The target is a LuxR C-terminal-related transcriptional regulator from Cytophagales, possibly a single domain of it.

Target sequence: MRKIKEEVVLTSREKEVLGLILKEFTAREIADKLFIAQSTVETHRKNLIHKTGVRNTMGLVKYGVEHGF

Starting nanobody, numbered sequentially along the chain: QVQLVESGGGSVQAGGSLRLSCAASGYVAGIFSMAWFRQAPGKGDERVAVIRSGSGYPNYADSVKGRFTISQDNAKNTVYLQMNSLKPEDTALYYCASRERYNVELDFDNWGQGTQVTVSS

Predicted starting complex, target first:
């Protein structure tokens, strides 16, 4: 059986947001750290979910741990 | 469980066209994305095209951009690969795969047996 993964291309901002989610920062704290609007953080989180196909933020945490973020 | 069956392979001369079909059955509601891969003689697996089942958004390998189009018919649970301007280097076993929703490892979970495409000069 083949073991091939779907390639997911994350932007630099999406990677930064994911890394901060794994450090358990809130969306507001992430926005402050990255000097962007909280709504922009939420957009990155939604894009992360859409690109990876995970269910929710808990799924993003599992994804980040699995892929070494 | 998902079963995938490819069809539409065959032989064509360079410059020709073929359309491949991949029919999915079983637990199709759980499919997040479907993909076409190919394996040419003596080469490893090459990712050709991927489509997200929800949005229909496609992705292509650089080698096939502008020539191949992946599409879906959700009513038939079928994904297509329209291959135009075929070249001898497109000769390969073409097979489809699917990835289930919520697979955090991103593994393609299900694989078809493949359909042969041969492009002669």
């Amino acid at each position: 059986m083949r073991k091939i993964k779907e390639e997911v291309v994350l932007t630099s901002r999406e990677k930064e947001v994911l890394g901060l989610i794994l450090k358990e920062f809130t969306a507001r704290e992430i926005a402050d750290k990255l000097f962007i609007a909280q709504s922009t953080v939420e957009t990155h989180r939604k894009n992360l979910i859409h690109k990876t196909g995970v269910r929710n933020t808990m799924g993003l945490v599992k994804y980040g741990v699995e892929h070494g973020f | 469980q998902v079963q995938l069956v490819e069809s539409g392979g065959g032989s064509v001369q360079a410059g020709g066209s073929l359309r491949l079909s991949c029919a999915a059955s079983g637990y199709v509601a759980g499919i997040f994305s479907m993909a076409w891969f190919r394996q040419a003689p003596g080469k490893g697996d090459e990712r050709v095209a991927v489509i997200r089942s929800g949005s229909g958004y496609p992705n292509y390998a650089d080698s096939v951009k502008g020539r191949f189009t992946i599409s879906q018919d959700n009513a038939k649970n079928t994904v297509y690969l329209q291959m135009n301007s075929l070249k001898p280097e497109d000769t390969a076993l073409y097979y489809c795969a699917s990835r289930e929703r919520y697979n955090v490892e991103l593994d393609f979970d299900n694989w078809g047996q493949g359909t042969q495409v041969t492009v002669s000069s």

Every structure and binding effect described here is predicted by computer, and none has been measured in a lab.

## Mutant 1: Tyr102 to Asp

The first mutation changes Tyr102, in the nanobody's CDR3 loop, to Asp. The tyrosine rests against the target's Val54 and Arg55 and shares a backbone hydrogen bond with its Gly53.

Predicted affinity is higher, and this mutant becomes the current lead. Asp102 trades those contacts for a salt bridge to target Arg55, which probably explains the gain. It comes even though binder Arg52 loses its hold on target His50 and Lys51, and binder Arg101 now sits near the like charge of Arg55.

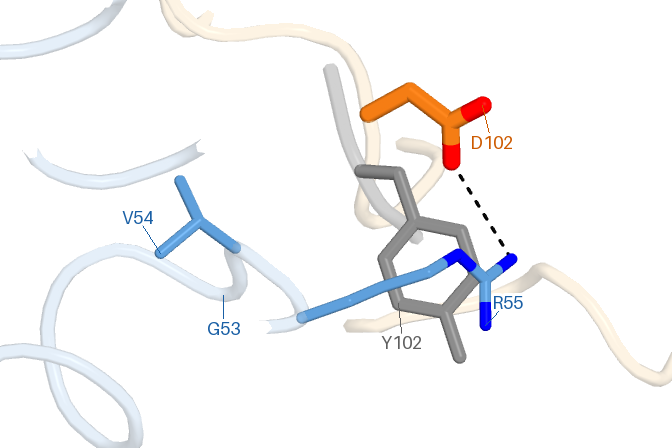
Tyr102 to Asp beside target Gly53, Val54 and Arg55, with the old side chain in gray, the new one in orange and target residues in blue. Throughout, dashed lines are the polar contacts of just the one model drawn; the text counts only contacts that most of the models share.

## Mutant 2: Val104 to Tyr

Val104, also in CDR3, becomes Tyr. The valine lies against Lys62, Tyr63 and Glu66 on a target helix, with its backbone hydrogen-bonded to target His67.

The calculation disfavors this mutant, so valine stays. Tyrosine keeps the same partners, and the contacts alone don't explain the loss.

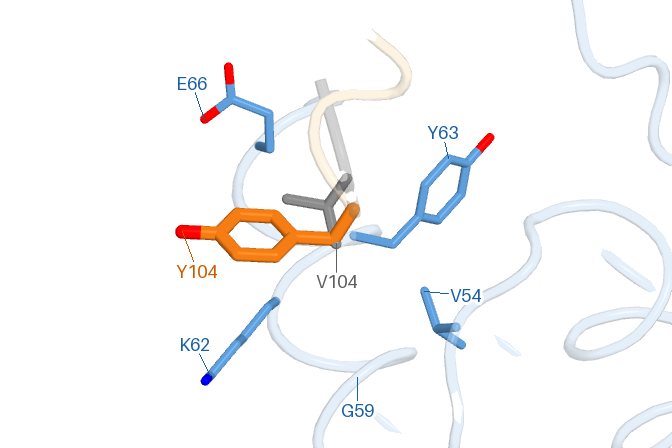
Val104 to Tyr, with target Lys62, Tyr63 and Glu66.

## Mutant 3: Asp107 to Glu and Phe108 to Tyr

Two CDR3 neighbors change together, Asp107 to Glu and Phe108 to Tyr. Asp107 forms a salt bridge with target Lys5. Phe108 lies along target Ile4, Lys5 and Glu6, pairing its backbone with that of Ile4.

The pair is expected to make a stronger binder, and both mutations join the current lead. Glu107 touches Lys5 without the salt bridge, Tyr108 keeps the phenylalanine's contacts, and binder Glu105 loses a backbone hydrogen bond to Lys5. Nothing here clearly accounts for the gain, and neither mutation can be credited alone.

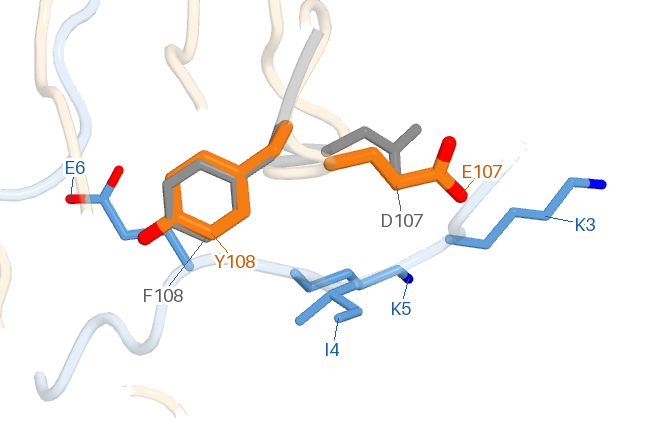
Asp107 to Glu and Phe108 to Tyr, along target Lys3 through Glu6.

## Mutant 4: Leu106 to Gly and Tyr108 to Phe

In CDR3, Leu106 becomes Gly while Tyr108, beside target Ile4 through Glu6, reverts to Phe. The leucine nestles among target Val8, Tyr63 and His67, and its backbone bonds to that of target Glu6.

Predicted binding is far weaker, and both mutations are dropped. No reliable bound structure emerges. Earlier leads carried Phe108, so losing the leucine side chain is the likelier cause, though this mutant doesn't isolate it.

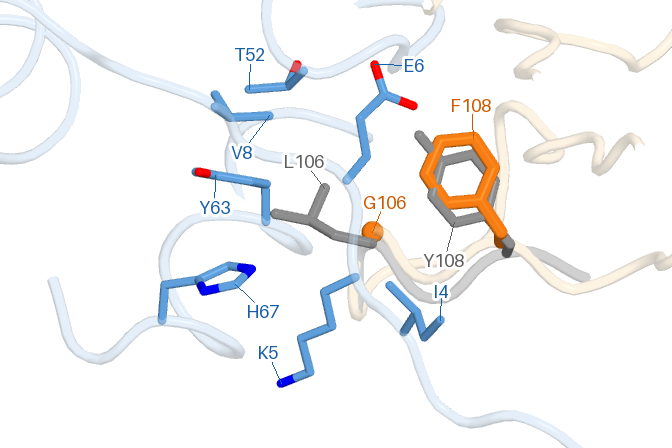
Leu106 to Gly and Tyr108 to Phe, laid onto the earlier design's pose, with target Ile4, Val8, Tyr63 and His67.

## Mutant 5: Arg99 to Tyr

Arg99, early in CDR3, forms a salt bridge with target Glu6 and a hydrogen bond to the backbone of target Thr52. Here it becomes Tyr.

This mutant is strongly disfavored by the calculation and cannot be placed on the target with confidence. Arginine appears to tie two separate stretches of the target together, and a neutral ring cannot replace its salt bridge.

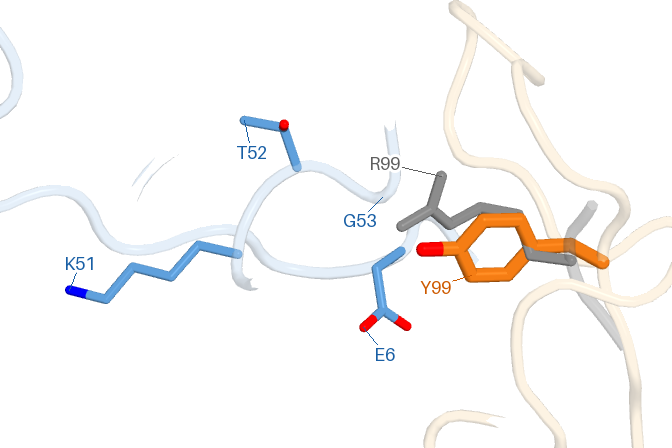
Arg99 to Tyr, near target Glu6 and Thr52.

## Mutant 6: Arg52 to His and Val104 to Glu

This mutant combines Arg52 to His in CDR2 with Val104 to Glu. In the current lead, Arg52 only grazes target His50 and Lys51, while Val104 meets target Lys62, Tyr63 and Glu66.

Predicted affinity is much lower, and neither mutation is kept. The binding geometry is uncertain. Glu104 may be repelled by the target's Glu66, but its effect can't be separated from that of His52.

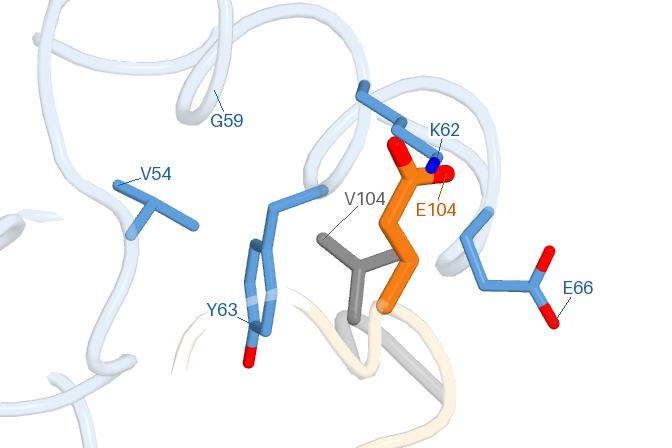
Val104 to Glu, laid onto the earlier design's pose, with target Lys62, Tyr63 and Glu66.

## Mutant 7: Arg99 to His

Arg99, the binder's link between target Glu6 and the Thr52 backbone, now changes to His.

The result is expected to be a far weaker binder, with no dependable pose. Histidine is shorter than arginine and mostly uncharged. Together with the tyrosine result, this suggests that the position needs both reach and positive charge.

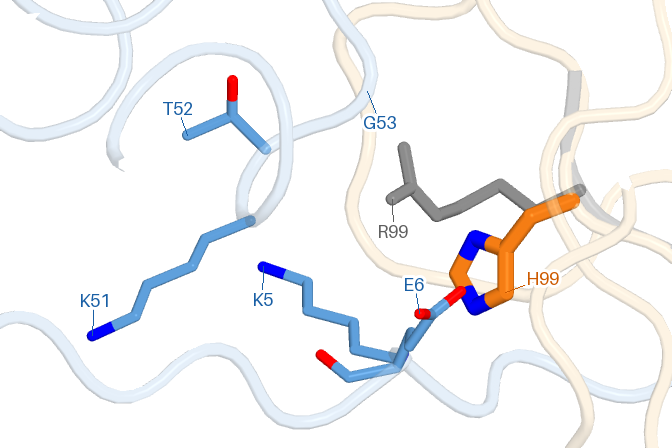
Arg99 to His, overlaid on the earlier design's pose, near target Glu6 and Thr52.

## Mutant 8: Val104 to Arg

Val104 to Arg puts a long, positive side chain where valine touches target Lys62, Tyr63 and Glu66.

The calculation heavily disfavors it and leaves its contacts unresolved. Repulsion from Lys62 could contribute, but since neutral tyrosine also loses ground, the simpler inference is that this spot suits a compact side chain.

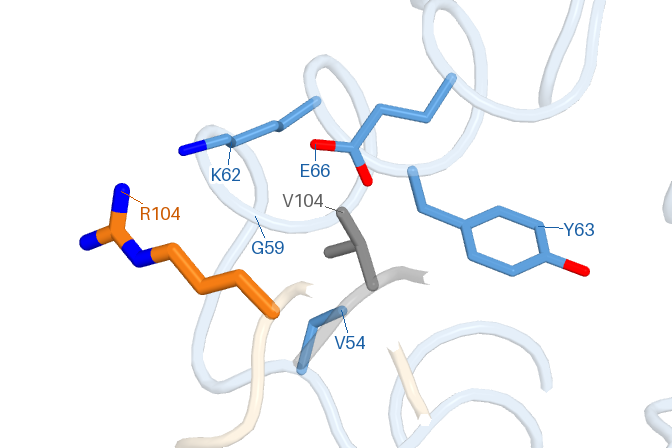
Val104 to Arg, beside target Gly59, Lys62, Tyr63 and Glu66.

## Mutant 9: Arg101 to Lys

CDR3's Arg101 becomes Lys. The arginine hydrogen-bonds to the backbone of target Val54 and leans on target Arg55, despite their shared positive charge.

Predicted affinity is essentially unchanged, and the current lead keeps arginine. Lysine makes only glancing contact with target Gly53 and Arg55. Perhaps losing the hydrogen bond and easing the repulsion roughly cancel.

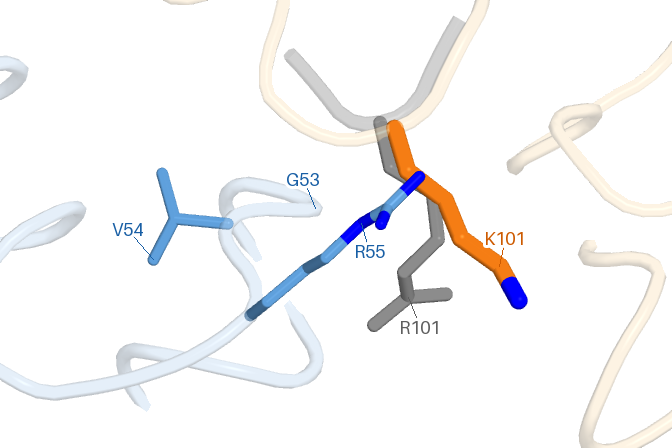
Arg101 to Lys, with target Gly53, Val54 and Arg55.

## Mutant 10: Leu106 to Arg

Leu106, tucked among target Val8, Tyr63 and His67, is replaced by Arg.

Binding is predicted to be much weaker, and no trustworthy pose is found. Burying a charge is costly without an opposite charge to meet it, which may be the trouble in this largely nonpolar site.

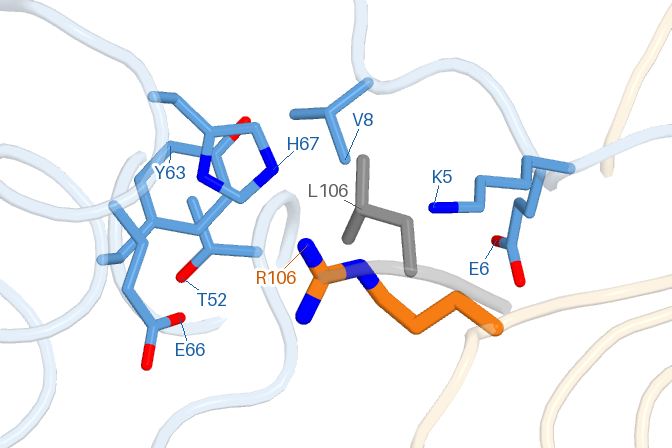
Leu106 to Arg, among target Val8, Tyr63 and His67.

## Mutant 11: Leu106 to Pro and Tyr108 to Asn

Leu106 becomes Pro and Tyr108 becomes Asn. Besides their side-chain contacts, both old residues bond backbone to backbone with the target, at Glu6 and Ile4 respectively.

The combination is sharply disfavored by the calculation, and its placement is unreliable. Proline lacks a backbone NH and could disrupt that pairing, while asparagine gives up the ring's broad surface. Either or both may be responsible.

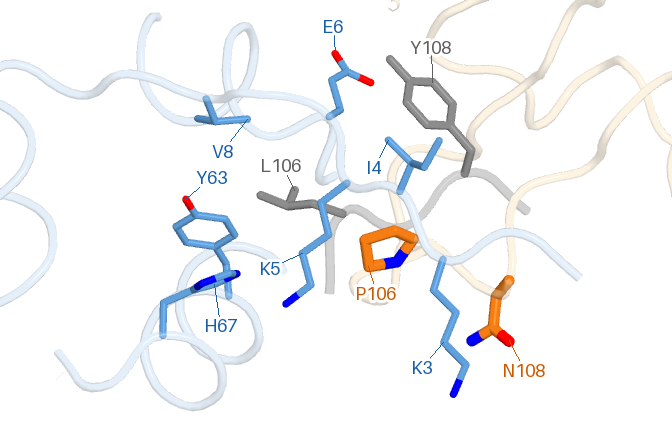
Leu106 to Pro and Tyr108 to Asn, laid onto the earlier design's pose, with target Ile4, Glu6, Val8 and Tyr63.

## Mutant 12: Leu106 to Phe

Leu106 to Phe offers a larger hydrophobic side chain to the leucine's neighbors on the target, Val8, Tyr63 and His67.

Predicted affinity is far lower, with no clear bound arrangement. Being nonpolar is apparently not enough, and the rigid ring may not fit where branched leucine does.

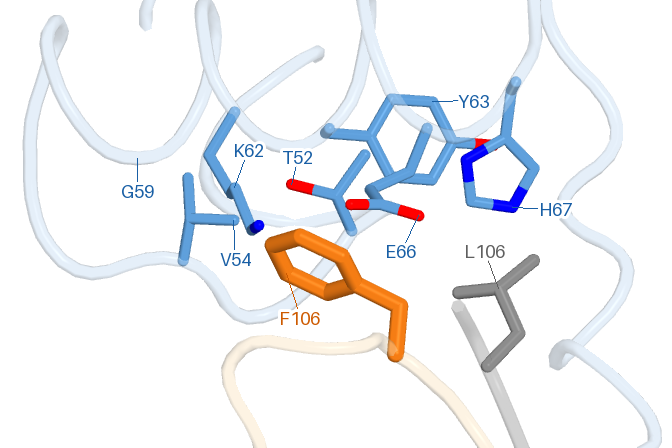
Leu106 to Phe, with target Thr52, Val54, Tyr63 and His67.

## Mutant 13: Arg101 to Tyr

Arg101, which bonds to the target's Val54 backbone and sits against its Arg55, changes to Tyr.

The calculation favors this mutant, making it the current lead. Tyr101 gives up the hydrogen bond and settles against target Gly53 and Arg55. A neutral ring plausibly removes the repulsion while preserving close contact, whereas lysine keeps the charge and loses most of the contact.

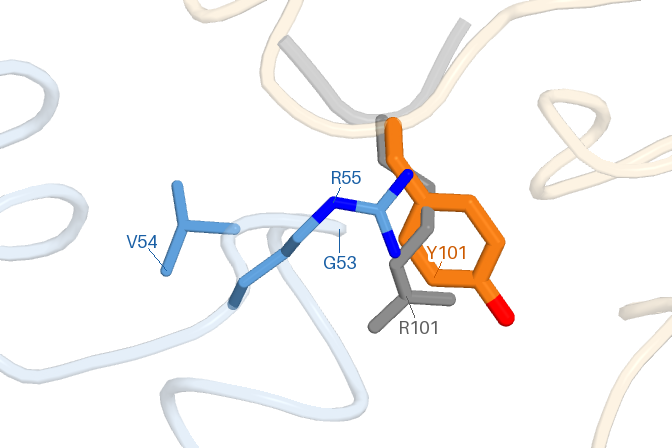
Arg101 to Tyr, with target Gly53, Val54 and Arg55.

## Mutant 14: Phe32 to Asn

Over in CDR1, Phe32 covers target His50, Thr52 and Gly53, where a helix gives way to a loop. It is mutated to Asn.

This is expected to be a much weaker binder, and its contacts can't be assigned reliably. A small polar side chain probably cannot cover the surface that the ring does.

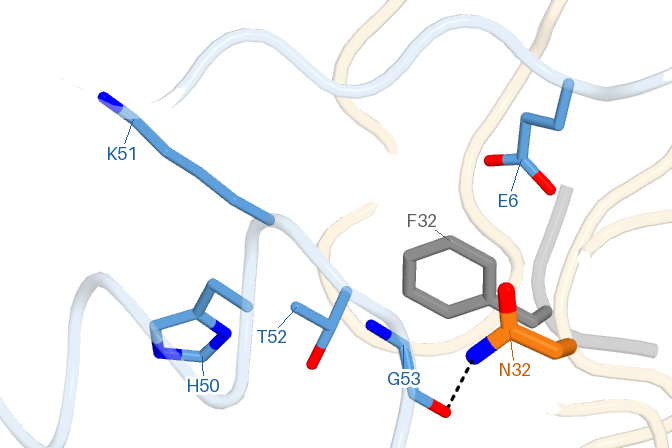
Phe32 to Asn, near target His50, Thr52 and Gly53.

## Mutant 15: Asp102 to Tyr and Leu106 to Phe

Asp102 returns to Tyr, and Leu106 becomes Phe. In the current lead, Asp102 has its salt bridge to target Arg55 plus hydrogen bonds to the backbones of Gly53 and Arg55. Leu106 touches target Lys5, Val8, Tyr63 and His67.

Predicted binding is far weaker, without a credible pose. Phe106 alone has a similar effect in the previous lead, so it may be enough here, and any added cost of losing the salt bridge is hidden.

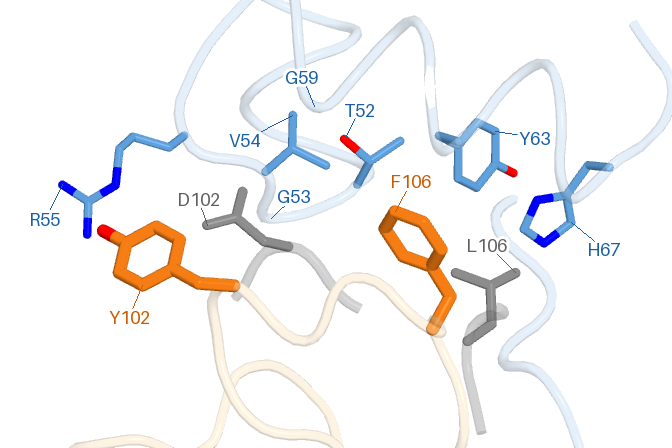
Asp102 to Tyr and Leu106 to Phe, with target Gly53, Arg55, Tyr63 and His67.

## Mutant 16: Tyr108 to Pro

Tyr108 changes to Pro. Its ring runs along target Ile4, Lys5 and Glu6, and its backbone pairs with that of Ile4.

The calculation strongly disfavors the mutant and gives no firm picture of the complex. Proline removes both the aromatic surface and the backbone NH, so it likely harms packing and pairing at once.

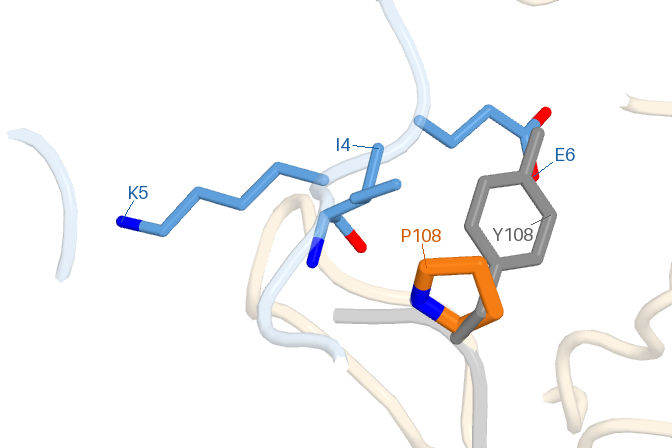
Tyr108 to Pro, overlaid on the earlier design's pose, beside target Ile4, Lys5 and Glu6.

## Mutant 17: Ser33 to Arg

Ser33 in CDR1, which hydrogen-bonds to target Glu6, becomes Arg.

Predicted affinity is much lower, even though Arg33 forms a salt bridge with Glu6 and binder Arg52 gains contact with target His50. Meanwhile, binder Phe32, Tyr101 and Tyr108 lose touch with target Thr52, Gly53 and Lys5, respectively. Glu6 already pairs with binder Arg99, so another arginine may add little while displacing its neighbors.

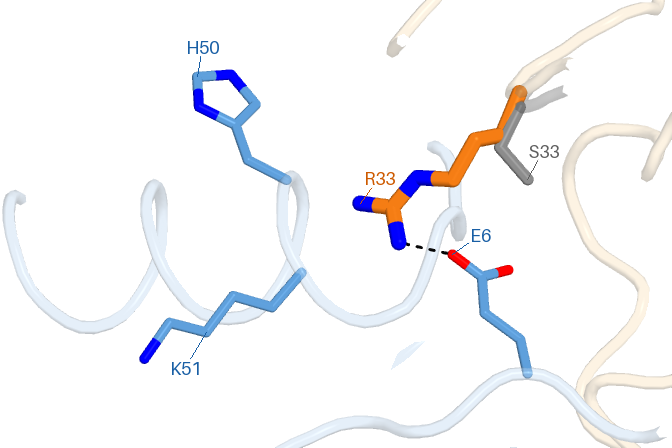
Ser33 to Arg, with target Glu6, His50 and Lys51.

## Mutant 18: Arg52 to Glu

Arg52 to Glu reverses the charge of a CDR2 residue that now rests against target Lys51.

The mutant is expected to be a far weaker binder. Glu52 gains a salt bridge to Lys51 and a hydrogen bond to target Asn47, but lies near the like charge of target Glu14. Binder Phe32 shifts from target Thr52 and Gly53 to Asn47 and Lys51, binder Tyr57 reaches target Thr11, and binder Arg99 loses its bond to Thr52. The repulsion and rearrangement seem to outweigh the new contacts.

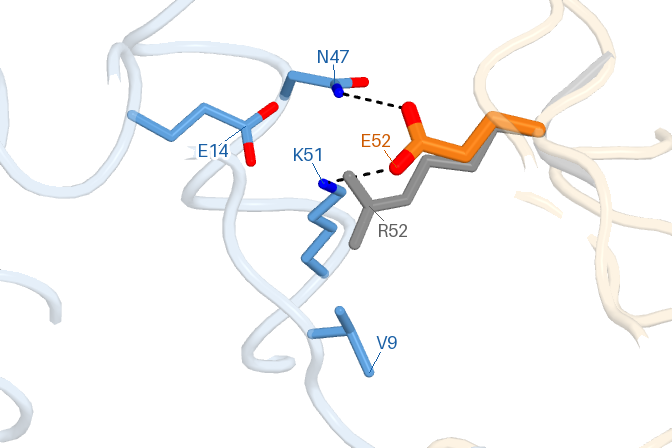
Arg52 to Glu, with the old binder laid onto the new pose, near target Glu14, Asn47 and Lys51.

## Mutant 19: Leu106 to Gln

Leu106 to Gln places a polar side chain of similar size where leucine meets target Lys5, Val8, Tyr63 and His67.

Predicted binding is much weaker, so leucine stays. Gln106 keeps the backbone pairing and adds hydrogen bonds to target Tyr63, His67 and the Glu6 backbone. It no longer touches Lys5, and binder Phe32 loses target Thr52. The new bonds probably fail to repay the cost of taking an amide out of water.

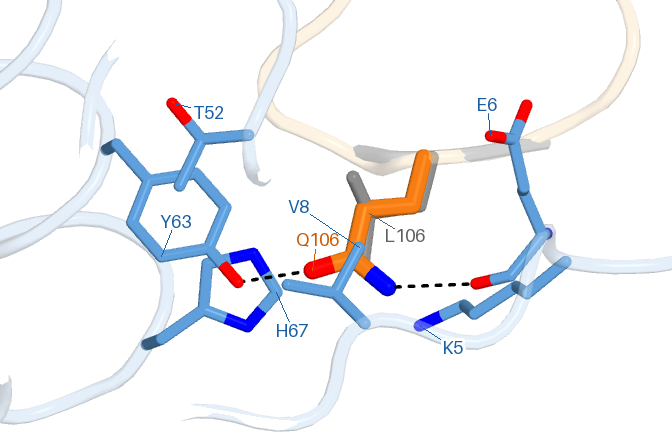
Leu106 to Gln, among target Glu6, Val8, Tyr63 and His67.

## What the predictions favor

The best design is mutant 13, which carries Arg101 to Tyr, Tyr102 to Asp, Asp107 to Glu and Phe108 to Tyr. Its predicted binding is far stronger than the starting nanobody's, and its interface is modelled with confidence.

Final sequence: QVQLVESGGGSVQAGGSLRLSCAASGYVAGIFSMAWFRQAPGKGDERVAVIRSGSGYPNYADSVKGRFTISQDNAKNTVYLQMNSLKPEDTALYYCASREYDNVELEYDNWGQGTQVTVSS

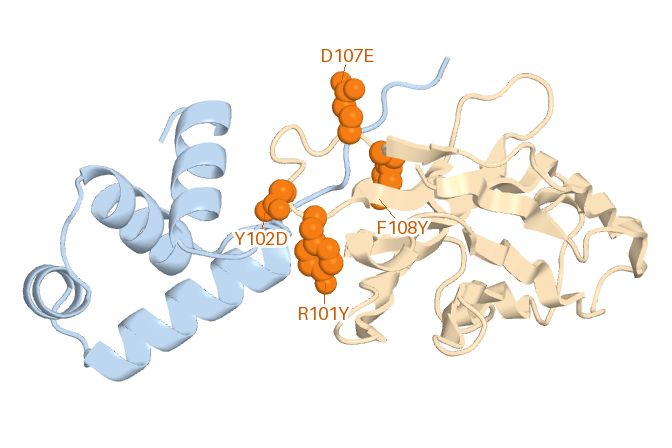
The final complex, with the target in pale blue, the binder in pale orange and side chains that differ from the start as orange spheres.

CDR3 carries much of the modelled interface. The predictions favor a long, positive Arg99 linking target Glu6 and Thr52, a compact Val104 against the helix, and leucine at 106 among target Val8, Tyr63 and His67. Beside target Arg55, they prefer a neutral ring at binder position 101 and an acid at 102. Along the target's N-terminal stretch, they favor an aromatic residue at 108, with Glu107 and Tyr108 supported as an improvement only together.

Outside CDR3, they favor keeping the ring of Phe32, the small polar Ser33, and arginine over glutamate at 52. Framework residues Phe37, Asp45, Arg47, Tyr95 and Trp111 also hold the target's Arg2, Ile4 and Lys5, though no mutant tests them.

The predictions argue against proline where the backbones pair, bulky side chains at 33 or 104, and polar, charged or aromatic replacements at 106. They also caution against trusting a new salt bridge or hydrogen bond when it comes at the expense of the surrounding packing.